The starting design is an antibody Fv set against the bacterial antirestriction protein ArdA. All structures and outcomes here are computed rather than measured, and real binding may differ.

Target: MSQYNFNLALPTKNFDIQIDVAGCYGYFEHTHYGDECGGGLWFDKTENGDLQLTDYDGVFSLPREVCDALSLHGFVVDSIYYPD

Starting design: VH: QVQLPESGPRLVKPSETLSLTCSVSGESVTNPNSIWTWIRQHPGKGLEWIGNIFALGHPVYSPSLKTRLTISIDTSKNQFYLRLNSATAADTAVYYCARRYRKREEGERGQFLMDVWGQGTTVTVSS VL: DIVMTQSPLSLPVTPGEPASISCRSSQSLLDNDGNNYLDWYLQKPGQSPQLLIYLASNRFSGVPDRFSGSGSGTYFTLKISRVEAEDVGVYYCMQSLQRPFTFGQGTKVEIK

Modelled complex:
Amino acid sequence: MSQYNFNLALPTKNFDIQIDVAGCYGYFEHTHYGDECGGGLWFDKTENGDLQLTDYDGVFSLPREVCDALSLHGFVVDSIYYPD
Amino acid sequence: QVQLPESGPRLVKPSETLSLTCSVSGESVTNPNSIWTWIRQHPGKGLEWIGNIFALGHPVYSPSLKTRLTISIDTSKNQFYLRLNSATAADTAVYYCARRYRKREEGERGQFLMDVWGQGTTVTVSS
Amino acid sequence: DIVMTQSPLSLPVTPGEPASISCRSSQSLLDNDGNNYLDWYLQKPGQSPQLLIYLASNRFSGVPDRFSGSGSGTYFTLKISRVEAEDVGVYYCMQSLQRPFTFGQGTKVEIK
């Protein structure tokens, strides 16, 4: 079966975000538009044990709401992932 | 070494469902770094991305095919699938499965490469 | 959708001579990360496509150094410094910046 245990959901208004903290992987998708506005999220562990977003697939810029939710919950999100 | 043979019927009647299987060997279909992809090649029109499915079972579809398209994964058989409903002659093509692989070096951003392709299978939609 | 336009569509070559293929996109392929999301593939006769160049200018593992990619924004070039007989086939550019991922029409390279 899946090797992932999605044990963290981040509350947002317009997106479903599910994270497997141990597997350093997650996904997001829009509650209305689904896969058209979603994709995978990949993380590395930093030296402090925090999860840093390193990659995503799905859109060329992450929605600000997703970036904000990640940042609010202690994930490290580099400014290059934020939309302009 | 990763291999992605495609299989399925070579002839499909109009209005019926086109169904293909990609059998993954050399890697688990659940690998988080792999995005399992379908591409087709039309006679005279070249290559078209159809869609993909993430290892977690979350599909993404080309908008032009979305209403007819299902991509799914079976972790127990290490396979992923293409199902295209209401086939027409325009769906006649060589169908490829491919791996879009996340390559990452420590301290760098990951890069997604379509580095492994199946051999392709020809599907003709005709009465 | 981003439209990818290749030129030329047919390229007869003499072995040992250089070859150049261009690819133009209807939108900039340059992202906030500084990368151009443009890849090049070769489909040799009777084979499936194979990756040559990713992110405009990076050679994929095992690809000979006679292949080079360049360009930014909306215009990209694949060059072969000295064409060999094994380089015949159809070359495709593809953008992976946004869905749907789209390919150019292909450039058929053949020995004249």

HC and LC mark the antibody's heavy and light chains, each numbered sequentially; residues without either prefix are the target's. HC Phe54 and HC Leu56 in CDR-H2 lie on the target's strands, while CDR-H3 meets Trp42 and pairs arginines with Asp44, Asp55 and Asp57. CDR-L3 touches the loop around Gly58. This design is the first lead.

## Mutant 1

Q: What do the swaps HC R100H and HC R104Q do?

A: Predicted binding is weaker. In the current lead, HC Arg100 forms a salt bridge with Asp57, and HC Arg104 with Asp44. Losing positive charge may be the cost, but the mutant cannot be placed reliably, and neither swap is tested alone.

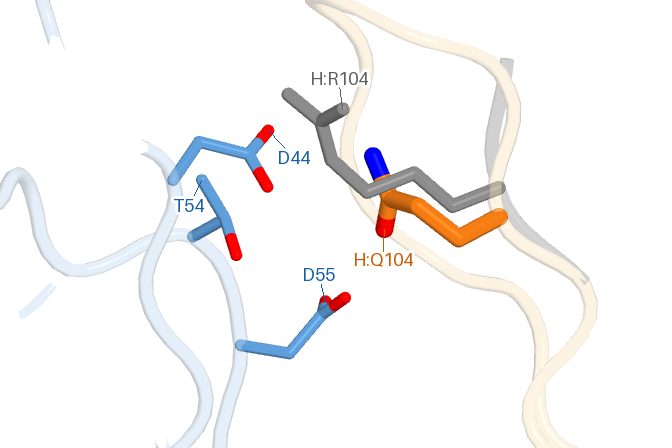
HC R104Q beside target Asp44, Thr54 and Asp55, with the old side chain gray, the new one orange and target residues blue. The close-ups each come from a single predicted structure, whose polar contacts are dashed; the text counts only contacts that most of the models share.

## Mutant 2

Q: How does HC R100I fare with HC R109Y?

A: Predicted affinity decreases sharply. Isoleucine cannot form the Asp57 salt bridge, and tyrosine replaces an arginine resting against Ile80 and Tyr81. The new contacts are uncertain. Both mutants so far remove HC Arg100, suggesting that its charge matters.

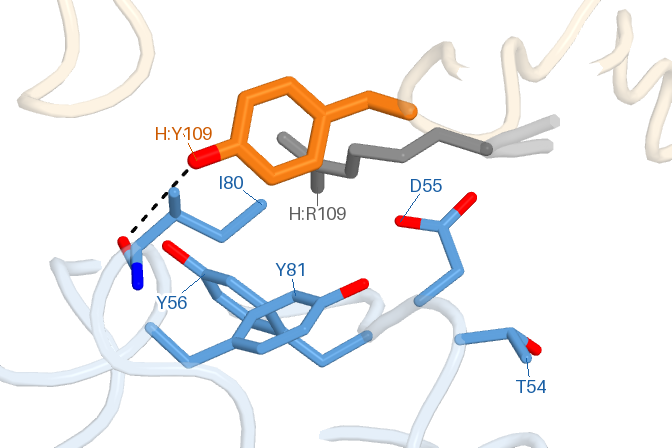
HC R109Y near target Asp55, Tyr56, Ile80 and Tyr81.

## Mutant 3

Q: What follows from HC R102H and LC N32R?

A: Predicted binding is stronger, and this becomes the current lead. HC His102 still lies against Trp42 and Asp55, exchanging arginine's Asp55 salt bridge and Thr54 hydrogen bond for a hydrogen bond to Asp55. In CDR-L1, where asparagine hardly reached the target, LC Arg32 pairs with Asp84 and hydrogen-bonds to the Ile80 and Tyr82 backbone. Either swap could supply the gain.

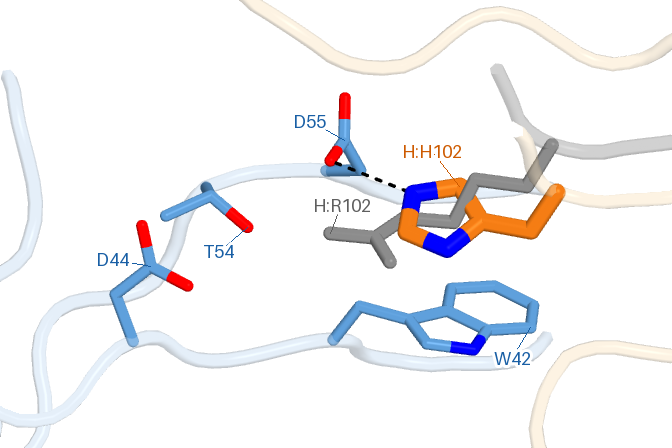
HC R102H with target Trp42, Thr54 and Asp55.

## Mutant 4

Q: What happens with HC I35T and HC H102F?

A: Predicted binding is much weaker. Both original residues touch Trp42. Threonine offers less nonpolar surface, and phenylalanine cannot hydrogen-bond to Asp55. Either might hurt, though there is no dependable model of the new interface.

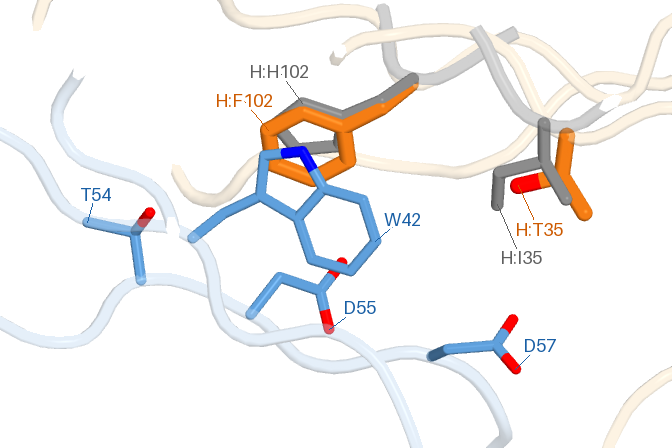
HC H102F and HC I35T around target Trp42, Asp55 and Asp57.

## Mutant 5

Q: What about HC P32Q and HC N33F in CDR-H1?

A: Predicted affinity decreases greatly. HC Gln32 keeps the backbone hydrogen bond to Trp42 but leaves Tyr25 for Tyr4, and HC Phe33 meets Trp42 more fully than asparagine did. These contacts do not readily explain the drop; proline's rigidity may help shape the loop.

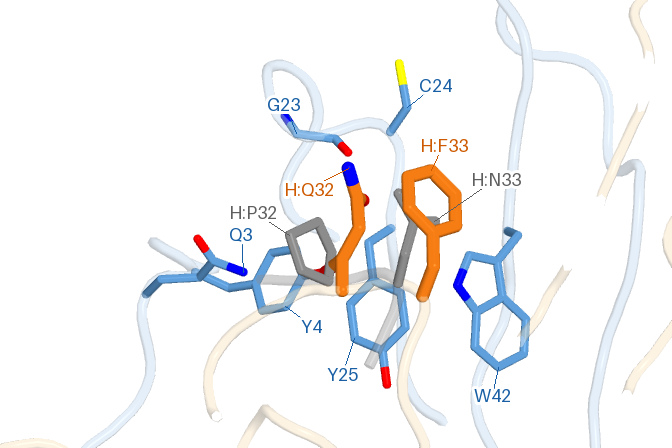
HC P32Q and HC N33F near target Tyr4, Tyr25 and Trp42.

## Mutant 6

Q: How do HC T30S and HC F54Y compare with the current lead?

A: Predicted affinity increases, and both swaps are kept. HC Tyr54 retains phenylalanine's seat on Tyr27, Gly39, Gly40 and Trp42 and adds a hydrogen bond to Asp57. HC Ser30, like threonine, only grazes the target. The new hydroxyl is a plausible contributor, though not isolated. Meanwhile, LC Arg32 loses its backbone bonds and LC Arg99 its Asp57 salt bridge.

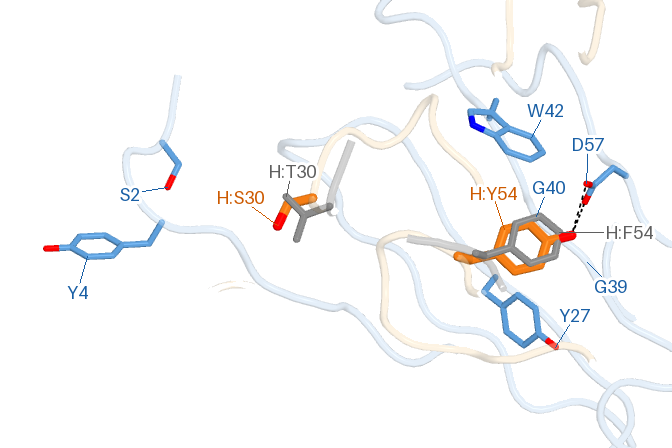
HC F54Y and HC T30S with target Tyr4, Tyr27, Gly39, Gly40, Trp42 and Asp57.

## Mutant 7

Q: What is the effect of HC S30Q with HC N33K?

A: The pair weakens predicted binding. HC Gln30 reaches Tyr4, where serine only skimmed Tyr25, and HC Lys33 stays at the fringe of Trp42. The contacts leave the loss unexplained.

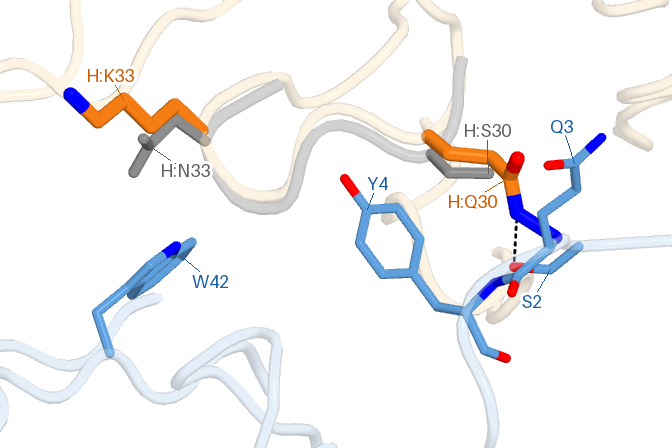
HC S30Q and HC N33K near target Tyr4 and Trp42.

## Mutant 8

Q: What do HC L56F and HC G110Y bring?

A: Predicted affinity decreases. HC Phe56 trades leucine's contacts with Tyr25 and Gly26 for Tyr4, Phe6 and Tyr27. HC Tyr110 leans on Thr54 and Asp55 but lacks glycine's backbone hydrogen bond to Asp55. The antibody shifts, perhaps to accommodate the added bulk.

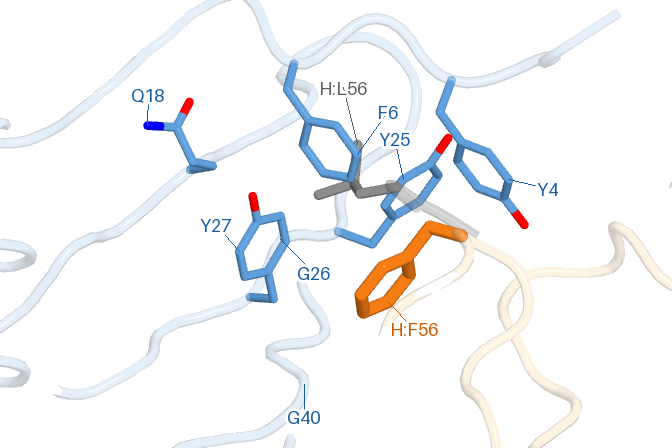
HC L56F among target Tyr4, Phe6, Tyr25, Gly26 and Tyr27.

## Mutant 9

Q: How does HC Y61H fare alongside LC D31E?

A: Predicted binding is essentially unchanged, so the current lead stays. HC His61 keeps the backbone hydrogen bond to Asp35 and adds another from its side chain, with no evident benefit. LC Glu31, like aspartate, merely brushes Phe60.

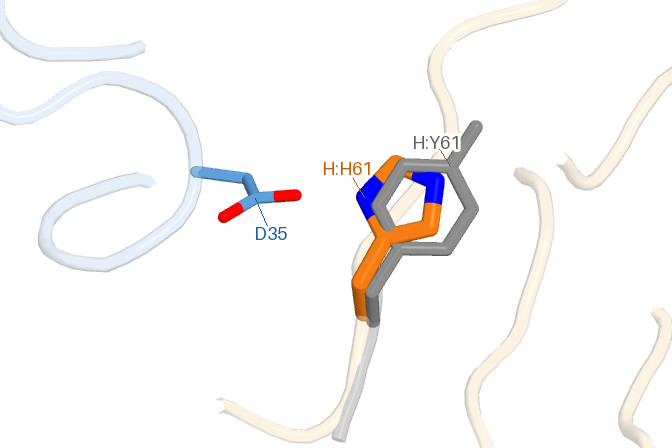
HC Y61H beside target Asp35.

## Mutant 10

Q: What results from HC L56V and HC F112L?

A: Predicted binding is far weaker. HC Val56 keeps Tyr25 but exchanges Gly26 for Phe6. HC Leu112 keeps Asp57 but loses phenylalanine's contact with Trp42. The smaller side chains probably cover this aromatic surface less well.

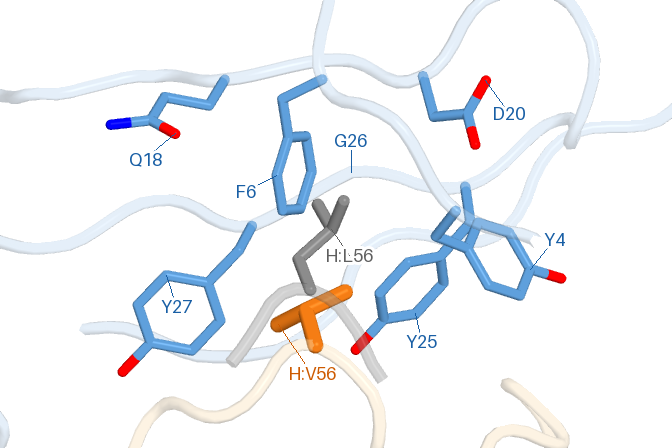
HC L56V near target Phe6, Tyr25 and Gly26.

## Mutant 11

Q: What happens when CDR-H2 takes HC Y54I and HC V60S?

A: There is a large decrease in predicted affinity. HC Ile54 touches Tyr25, giving up tyrosine's whole seat and its Asp57 hydrogen bond. HC Ser60 loses most of valine's contact with Asp35. A flat ring likely suits the exposed backbone of Gly39 and Gly40 better than a branched chain.

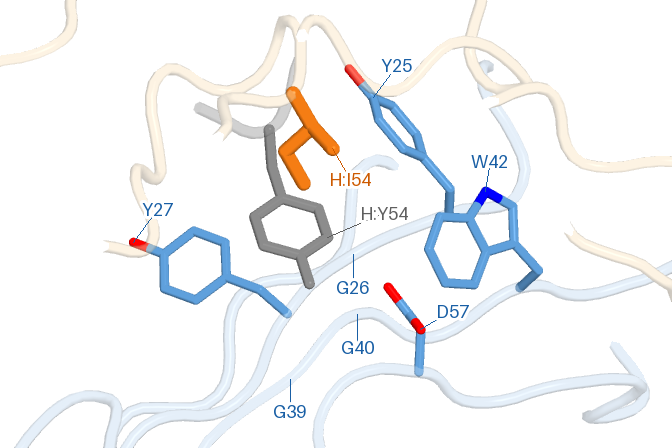
HC Y54I with target Tyr25, Gly39, Gly40 and Asp57.

## Mutant 12

Q: What about HC A55V and HC P59F in the same loop?

A: Predicted binding weakens greatly. HC Val55 loses alanine's contact with Tyr25. HC Phe59 rests on Asp35, which proline scarcely reached, while HC Tyr54 loses Tyr27 and HC His58 its hydrogen bond to Gln18. The bulkier pair may distort the loop.

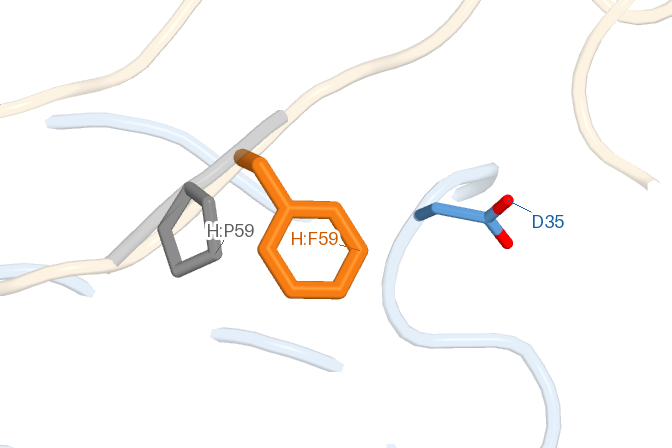
HC P59F beside target Asp35.

## Mutant 13

Q: How do LC R32F and LC R99P perform?

A: Predicted affinity decreases. LC Pro99 still touches Gly58 but lacks arginine's hydrogen bond to the Gly38 backbone. LC Phe32 is peripheral, as is the arginine in the current lead. Removing positive charge near this acidic target may also contribute.

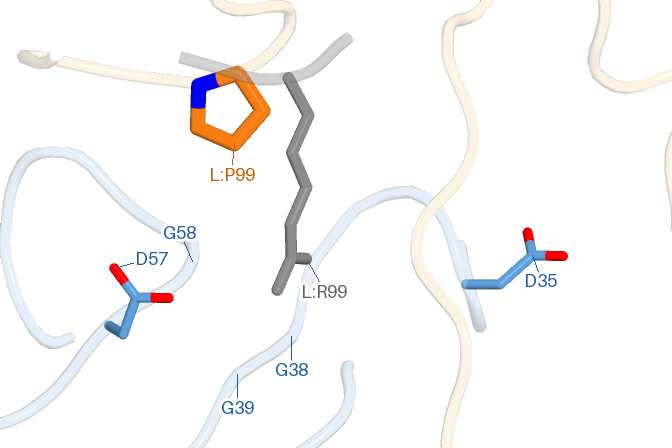
LC R99P near target Gly38, Asp57 and Gly58.

## Mutant 14

Q: What comes of HC V60I with HC H102N?

A: The mutant has much weaker predicted binding. HC Ile60 touches Asp35 as valine did. HC Asn102 loses histidine's hydrogen bond and hardly reaches Trp42 or Asp55, and HC Ile35 also parts from Trp42. Looser packing there is a likely cause.

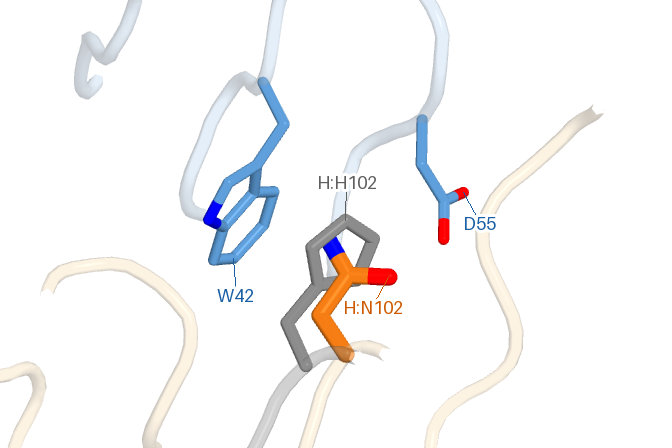
HC H102N beside target Trp42 and Asp55.

## Mutant 15

Q: What do HC V60K and HC R104A do?

A: Predicted binding is stronger, and both swaps are kept. Where valine touched Asp35, HC Lys60 extends along Tyr27, forms a salt bridge with Glu29, and hydrogen-bonds to Tyr27 and the Gly34 backbone. HC Ala104 gives up the Asp44 salt bridge and Thr54 contact. Lysine's gains may outweigh that loss, though the swaps are not separated.

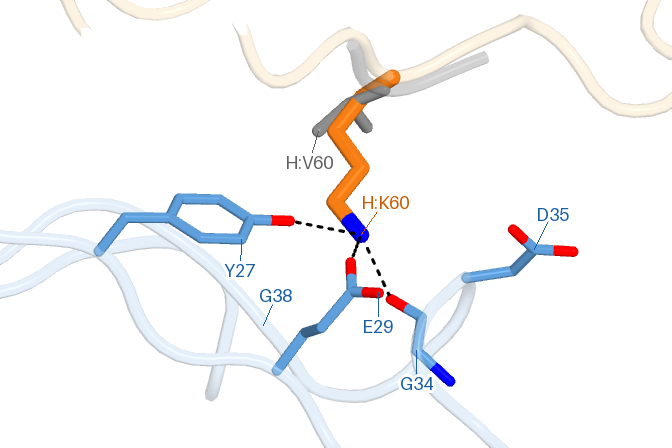
HC V60K with target Tyr27, Glu29, Gly34 and Asp35.

## What ArdA wants

Mutant 15 is the best design overall, with much stronger predicted binding than the start. It carries HC T30S, HC F54Y, HC V60K, HC R102H, HC R104A and LC N32R.

Final design: VH: QVQLPESGPRLVKPSETLSLTCSVSGESVSNPNSIWTWIRQHPGKGLEWIGNIYALGHPKYSPSLKTRLTISIDTSKNQFYLRLNSATAADTAVYYCARRYHKAEEGERGQFLMDVWGQGTTVTVSS VL: DIVMTQSPLSLPVTPGEPASISCRSSQSLLDRDGNNYLDWYLQKPGQSPQLLIYLASNRFSGVPDRFSGSGSGTYFTLKISRVEAEDVGVYYCMQSLQRPFTFGQGTKVEIK

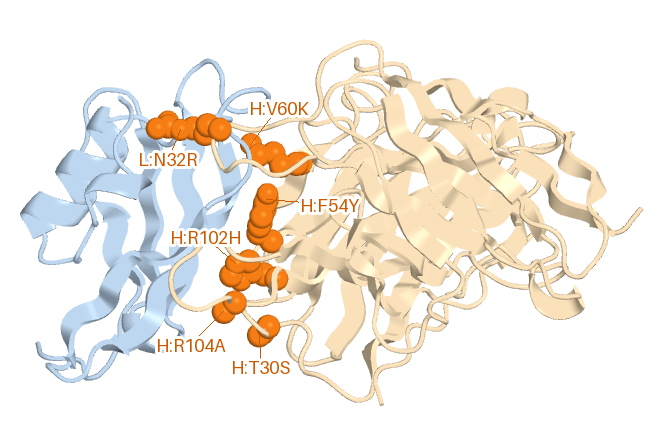
The final complex, with the target pale blue, the binder pale orange and side chains that differ from the start as orange spheres.

The predictions favor close packing on the target's aromatic strands: HC Tyr54 over Gly39 and Gly40 beside Tyr27, HC Ile35, HC His102 and HC Phe112 around Trp42, and HC Pro32, HC Ala55 and HC Leu56 against Tyr25. At HC positions 54 and 102, they favor rings that also hydrogen-bond to an aspartate. Positive side chains appear useful where they have specific partners: HC Arg100 with Asp57, HC Lys60 with Glu29, and LC Arg99 with the Gly38 backbone. The Asp44 salt bridge seems dispensable.

Because the swaps come in pairs, these preferences are inferences. On that evidence, avoid removing HC Arg100, shrinking the central rings, replacing the CDR-H1 and CDR-H2 prolines, or adding bulk at HC positions 55, 56 and 110.